# Mutational analysis of a nanobody against an SCP-2 sterol transfer family protein

The target is an SCP-2 sterol transfer family protein from Actinomycetes, possibly a single domain of it: MAVNTDFEELKQAIASGSKDDLLAYISGYDGGGDALLDTVFRSMPGYFRPEKAQGQQADFQYRITTDTGVREYFVRVADGVCEAGPGTVENPRVTMSVKLPEFLRLLTGKINGMQAFLTGKVRLSGDMFYATKFENWFDRP

The starting binder is a nanobody (VHH), numbered sequentially along its chain: EVQLVESGGGLVQAGGSLRLSCVASGITRQKLDFAWYRQPPGNERDWVATIYPRNTEYADSVKGRFTVSRDNAKNTLYLQMNSLEPEDTATYYCWDLLQLIWGQGTLVTVSS

Co-folded model of the target and the binder:
Amino acid sequence: MAVNTDFEELKQAIASGSKDDLLAYISGYDGGGDALLDTVFRSMPGYFRPEKAQGQQADFQYRITTDTGVREYFVRVADGVCEAGPGTVENPRVTMSVKLPEFLRLLTGKINGMQAFLTGKVRLSGDMFYATKFENWFDRP
Amino acid sequence: EVQLVESGGGLVQAGGSLRLSCVASGITRQKLDFAWYRQPPGNERDWVATIYPRNTEYADSVKGRFTVSRDNAKNTLYLQMNSLEPEDTATYYCWDLLQLIWGQGTLVTVSS
Repeated sequence: MAVNTDFEELKQAIASGSKDDLLAYISGYDGGGDALLDTVFRSMPGYFRPEKAQGQQADFQYRITTDTGVREYFVRVADGVCEAGPGTVENPRVTMSVKLPEFLRLLTGKINGMQAFLTGKVRLSGDMFYATKFENWFDRP
Repeated sequence: EVQLVESGGGLVQAGGSLRLSCVASGITRQKLDFAWYRQPPGNERDWVATIYPRNTEYADSVKGRFTVSRDNAKNTLYLQMNSLEPEDTATYYCWDLLQLIWGQGTLVTVSS
């Protein structure tokens, strides 16, 4: 039986507050952090709430550092539809640079994007105000 | 309570220059990480520029024409706008990244 991404285990690892628990989850994921990221972004459109975006359009670029280097992902919202995957977009409204563990804390709602920026957990470029709105367009896993 | 007041807007001919100011009151020894936004008539607010402690970032549409700077002693952020075009017509706002608040805005009208 193929089992989809175990976001429940990820949430438990993050909720413990232990850096070691989260790192163990990442290292134990089949295919490592890179495969985990691919799965996260493949799943992201399913968490999108079109009514929250209010017809707005935006491209969001993620530069995520794993143990193999920096991986690029995008999230595009247009016409009430969300698309996400590996790669880059031209002229993203916001670019976020972050290490994988902090990205996962952000994804599960442990911290928000502006809070992460103000505490030095992420680097943001572009429209910072939009980064706070963008997070609200998605349910938390 | 932090308040932001923009000033320096007005009517200017295309090709002209204008310098906007954003004065922050109620700020005590916090870093002045601010952004400039603008709202063209009938449109949403668009990001213009952000000033960080050691870096400045600009939207593509204003690069090379606009410059942000700050005077920490006066708690003031500046936006120098050169080579203005009619498309730069908008109400300009400053936004405080730390307090997440907006100023009231200052109108810039660029005539052709």

The site considered on the target comprises helical residues M114, F117, L118, T119, M128, F129 and T132, strand residues R123, L124 and S125, and loop residues R93, G120, G126 and D127. All structures and effects on binding are computed rather than measured. Each mutant is built on and compared with the template, the best design up to that point. The first template is the starting nanobody, which has no reliably predicted position on the target.

## L97->T

Computationally, the binder carrying L97->T binds less well than the template. The mutation replaces a CDR3 leucine with a smaller, partly polar side chain. Neither design docks convincingly, so contacts cannot explain the difference.

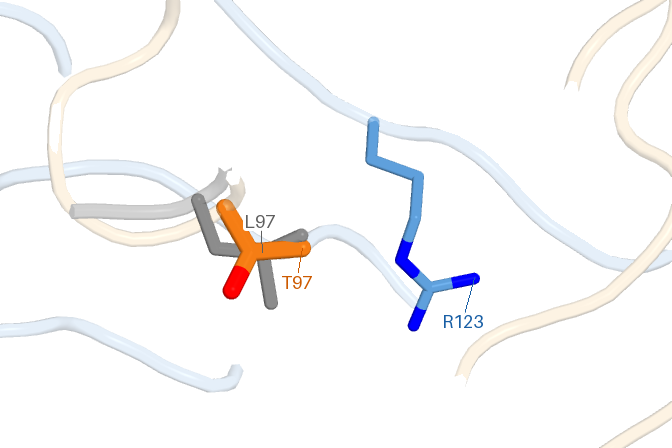
L97->T near target R123, with the old binder overlaid on the new pose; the old side chain is gray, the new one orange and target residues blue. These views use one predicted model apiece and draw its polar contacts as dashes; only those that persist from model to model count as bonds in the text.

## Y52->E/L100->F

For Y52->E/L100->F, the computed result is weaker binding. CDR2 trades an aromatic ring for a negative charge while CDR3 gains a ring. The pose remains uncertain, and the two effects cannot be separated.

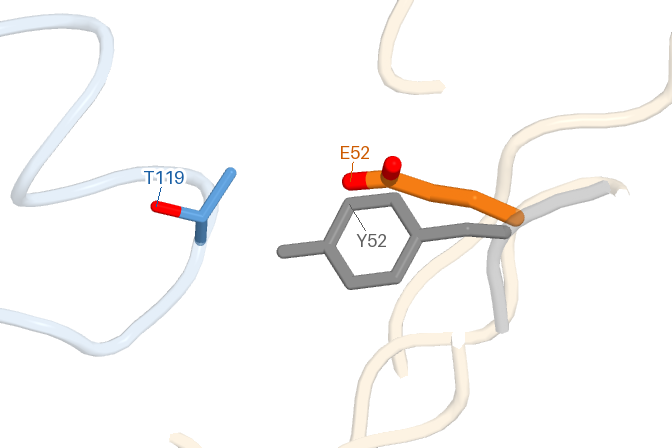
Y52->E near target T119, with the old binder overlaid on the new pose.

## Y52->M/L98->G

The Y52->M/L98->G mutant is predicted to bind worse than the template. Methionine is flexible and nonpolar, and glycine removes a CDR3 side chain and may loosen the loop. Again there is no dependable complex to interpret.

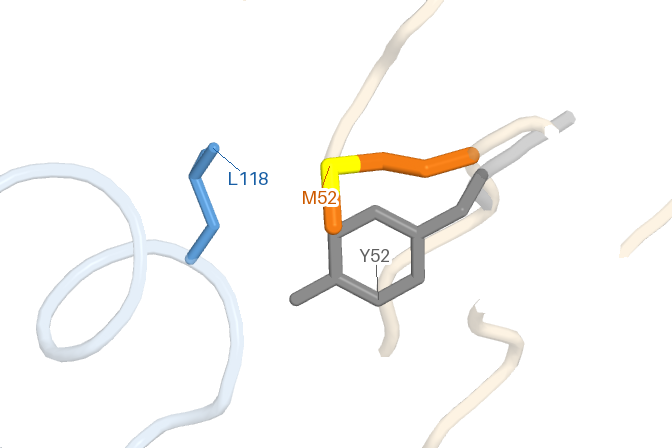
Y52->M near target L118, with the old binder overlaid on the new pose.

## L97->V/L98->Q

Per the model, binding after L97->V/L98->Q moves downward. One CDR3 leucine is shortened and its neighbour made polar, without settling the binder's placement. The starting sequence remains the template.

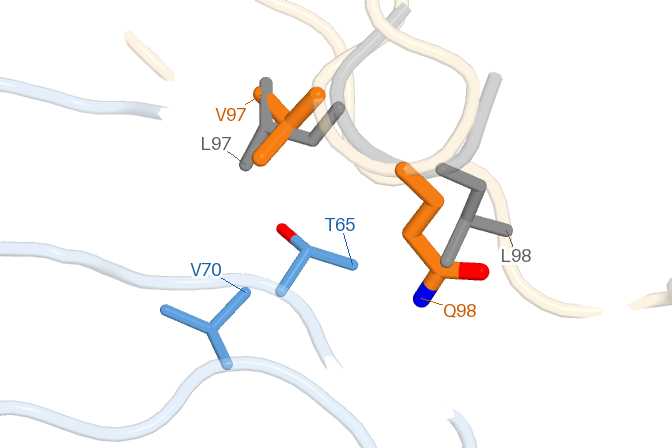
L97->V/L98->Q near target T65 and V70, with the old binder overlaid on the new pose.

## Y52->Q

Computationally, Y52->Q binds better than the template, and it is carried forward. A credible pose now emerges, with CDR2 residue Q52 against target F117. In CDR3, L97 lies on the target's F117 and M128, and L100 on its M114.

The tyrosine may have been too bulky beside F117. Removing it is no guarantee, however, since glutamate and methionine here, each paired with another mutation, gave no such gain.

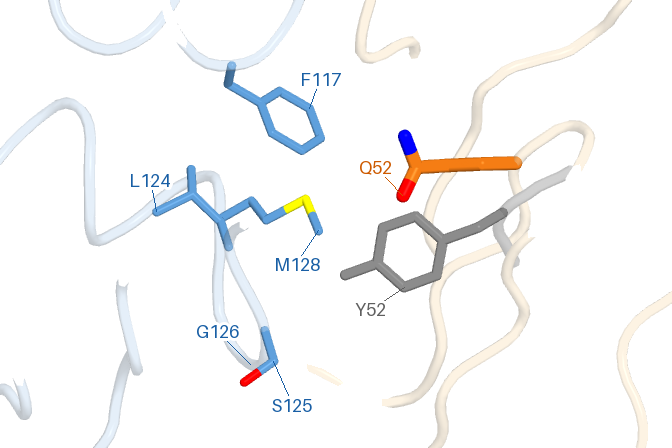
Y52->Q with target F117, L124, S125, G126 and M128.

## L100->Q

Tighter binding is computed for L100->Q, which joins the template. The CDR3 leucine rested against target M114, whereas glutamine only grazes M114 and T132. Reduced packing does not itself explain a gain, but the position may lie at the rim of the interface, where an amide can remain hydrated.

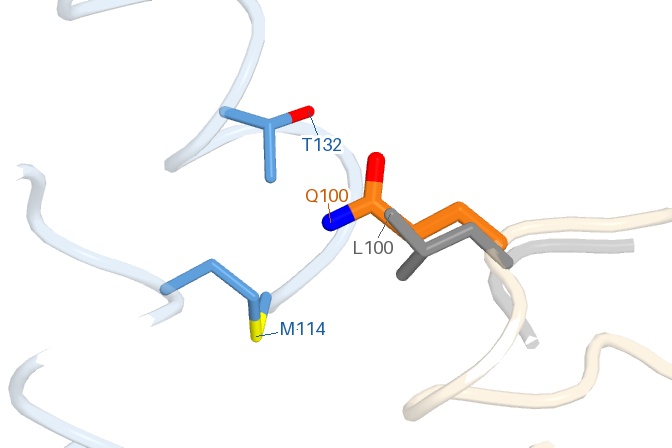
L100->Q with target M114 and T132.

## T50->V

The predicted binding of T50->V is judged worse, and threonine stays. Both side chains contact target M128 from CDR2, so swapping the hydroxyl for a methyl adds no new partner. Elsewhere, binder D46 comes close to target D127, and repulsion between these carboxylates may contribute to the loss.

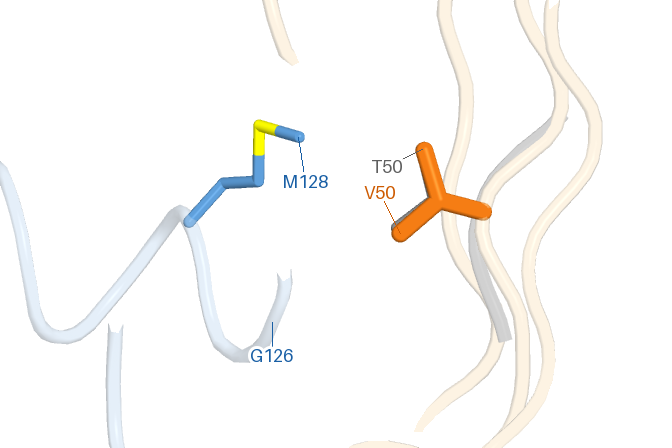
T50->V with target G126 and M128.

## Q52->A/L97->I

Modelled binding rises after Q52->A/L97->I, and both mutations are kept. Alanine preserves the contact with target F117, suggesting that a methyl group suffices against this ring. Residue 97 shifts from the target's F117 and M128 to its L118, still a hydrophobic partner, and binder N55 gains a hydrogen bond to the backbone of target L124. The smaller residue 52 may let CDR2 settle closer, though neither mutation is tested alone.

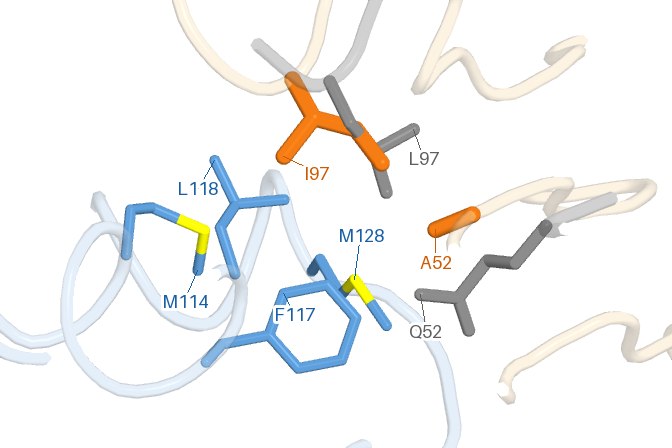
Q52->A/L97->I with target M114, F117, L118 and M128.

## D33->N

Computationally, the binder carrying D33->N binds comparably to the template, which is retained. This CDR1 residue sits against target L118 as either acid or amide. The two have nearly the same shape, and the charge appears to matter little here.

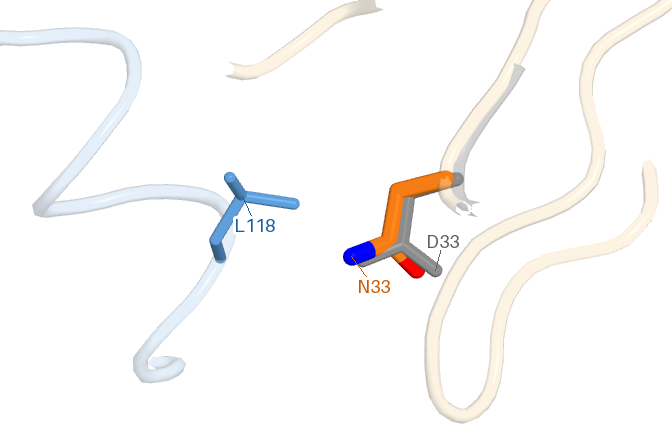
D33->N with target L118.

## A52->V/W95->Y/I97->M

Far weaker binding is computed for A52->V/W95->Y/I97->M, and the mutant is discarded. In the template, A52 meets target F117, I97 meets L118, and W95 of CDR3 spans M128 and F129. The mutant no longer adopts a well-defined pose.

Valine may crowd F117, tyrosine offers less nonpolar surface than tryptophan, and methionine is more flexible than isoleucine. Any of these could be responsible.

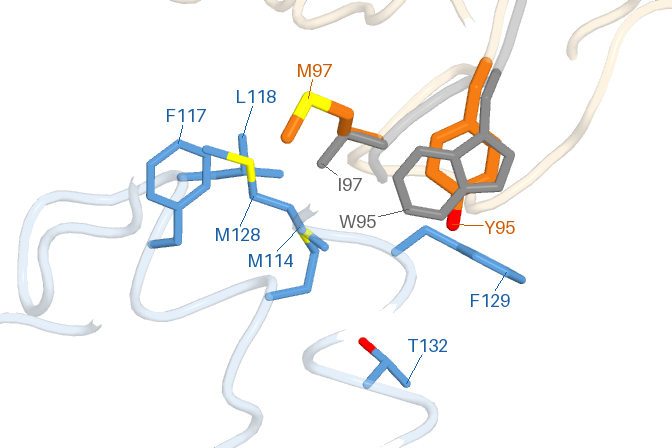
W95->Y/I97->M with target M114, F117, L118, M128, F129 and T132.

## D33->N/P53->R/L98->P

The D33->N/P53->R/L98->P mutant is predicted to bind better and becomes the template. P53 in CDR2 had no lasting contact, whereas arginine lies against target F117 and L118, a surface suited to its long aliphatic stem and flat guanidinium group. N33 and P98 both keep their predecessors' contact with L118, and proline may stiffen CDR3.

The gain comes despite losing two interactions, binder T50 with target M128 and the hydrogen bond from binder N55 to target L124. Since D33->N alone was neutral, the other two mutations or the combination probably account for it.

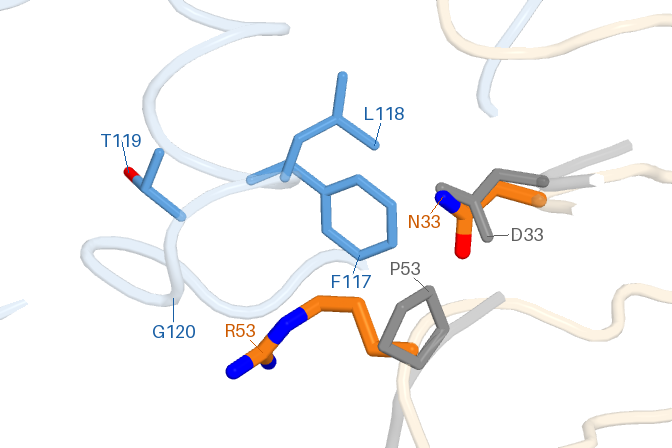
D33->N/P53->R with target F117, L118, T119 and G120.

## Q30->G

Per the model, Q30->G leaves binding about level, and it is not adopted. Neither residue engages the target consistently, which fits the tolerance of this CDR1 position to losing its side chain.

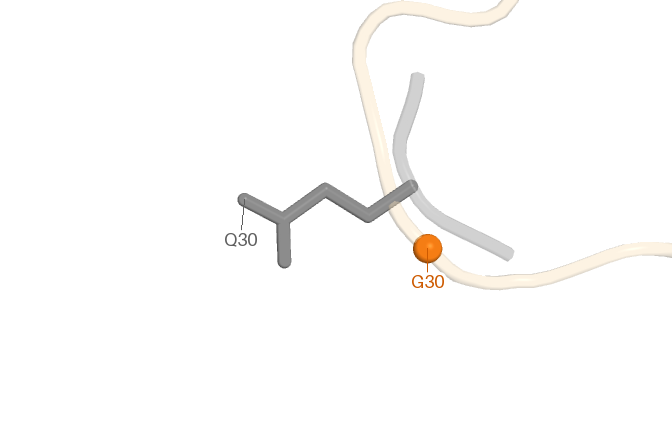
Q30->G, with no target residue close enough to be drawn.

## N55->Q/I97->W/P98->I

Computationally, N55->Q/I97->W/P98->I binds far less well than the template, which stands. The contacts suggest otherwise. N55 in CDR2 only brushed target R123, while glutamine hydrogen-bonds to it. I97, which in this template rests on target M114, gives way to a tryptophan that also reaches F117, L124 and M128. I98 adds target M114 to the L118 contact, and binder T50 regains target M128.

These additions do not explain the loss. Tryptophan may be too large for the interface, or CDR3 may miss its proline.

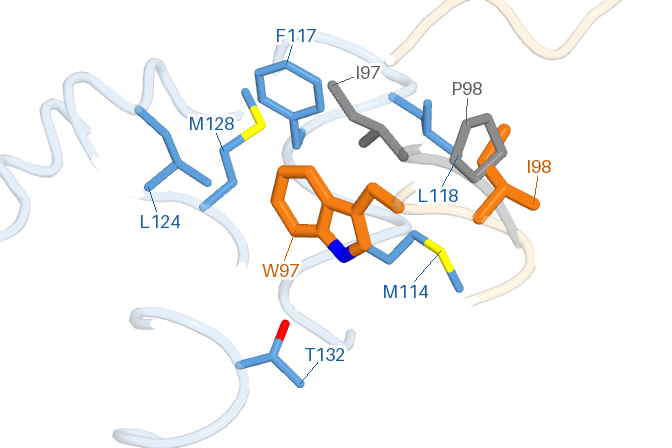
I97->W/P98->I with target M114, F117, L118, L124, M128 and T132.

## R29->S

For R29->S, computed binding is essentially unaltered, so the template keeps arginine. This CDR1 position makes no persistent target contact with either residue, and its length and charge seem dispensable.

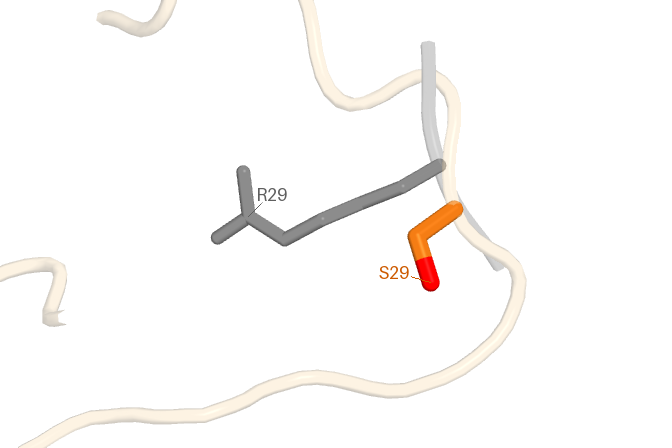
R29->S, with no target residue close enough to be drawn.

## R53->Y/N55->S/I97->K

The predicted binding of R53->Y/N55->S/I97->K is judged far worse, and it is not carried forward. The template places R53 on target F117 and L118, N55 lightly on R123, and I97 on M114, but the mutant cannot be positioned reliably. A lysine charge against hydrophobic M114 is a plausible cause, although the rigid ring at 53 or shorter side chain at 55 may contribute.

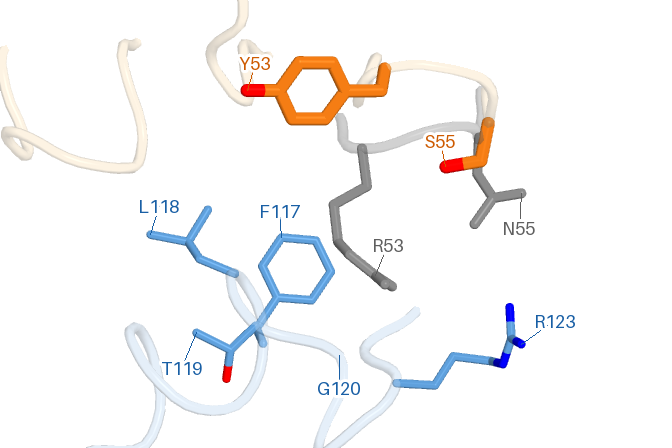
R53->Y/N55->S with target F117, L118, T119, G120 and R123, the mutant overlaid on the template's pose.

## The best design

The best design carries D33->N/Y52->A/P53->R/L97->I/L98->P/L100->Q. It is predicted to bind far better than the starting nanobody, through a confidently modelled interface.

Its sequence is: EVQLVESGGGLVQAGGSLRLSCVASGITRQKLNFAWYRQPPGNERDWVATIARRNTEYADSVKGRFTVSRDNAKNTLYLQMNSLEPEDTATYYCWDIPQQIWGQGTLVTVSS

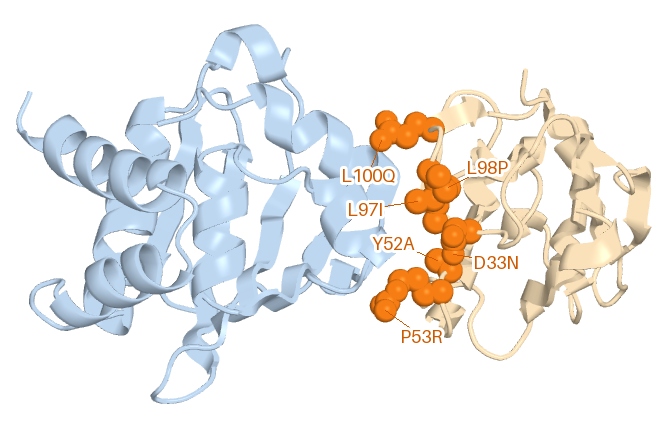
The whole complex, with the target pale blue, the binder pale orange and side chains that differ from the start as orange spheres.

## What the target wants from a binder

The predictions favor close coverage of the target's hydrophobic helical residues. Target F117 takes a small side chain at binder position 52 and a long arginine at 53. Target L118 is met by that arginine, by proline at 98 and by asparagine at 33, where aspartate served equally well. Target M114 takes a medium-sized aliphatic residue, isoleucine at 97, with polar glutamine preferred to leucine at 100. Target M128 and F129 are covered by the large ring of W95, with framework W102 also on F129.

The adjoining polar stretch is matched by hydrogen-bonding groups. Binder Y37 bonds to target D127 and the backbone of F129, and binder E57 to target S125 and the backbone of G126, while binder W47 lies over G126 and D127. These residues and W102 were never varied, so their importance is inferred from the model alone. Binder positions 29 and 30 appear permissive.

The predictions disfavor tyrosine at 52, valine at 50 and, probably, an acidic group drawn toward target D127. They also argue against tryptophan or lysine at 97 and against replacing W95, although that evidence comes only from combined mutations. Above all, they favor side chains that fit this surface over those that merely touch more of it.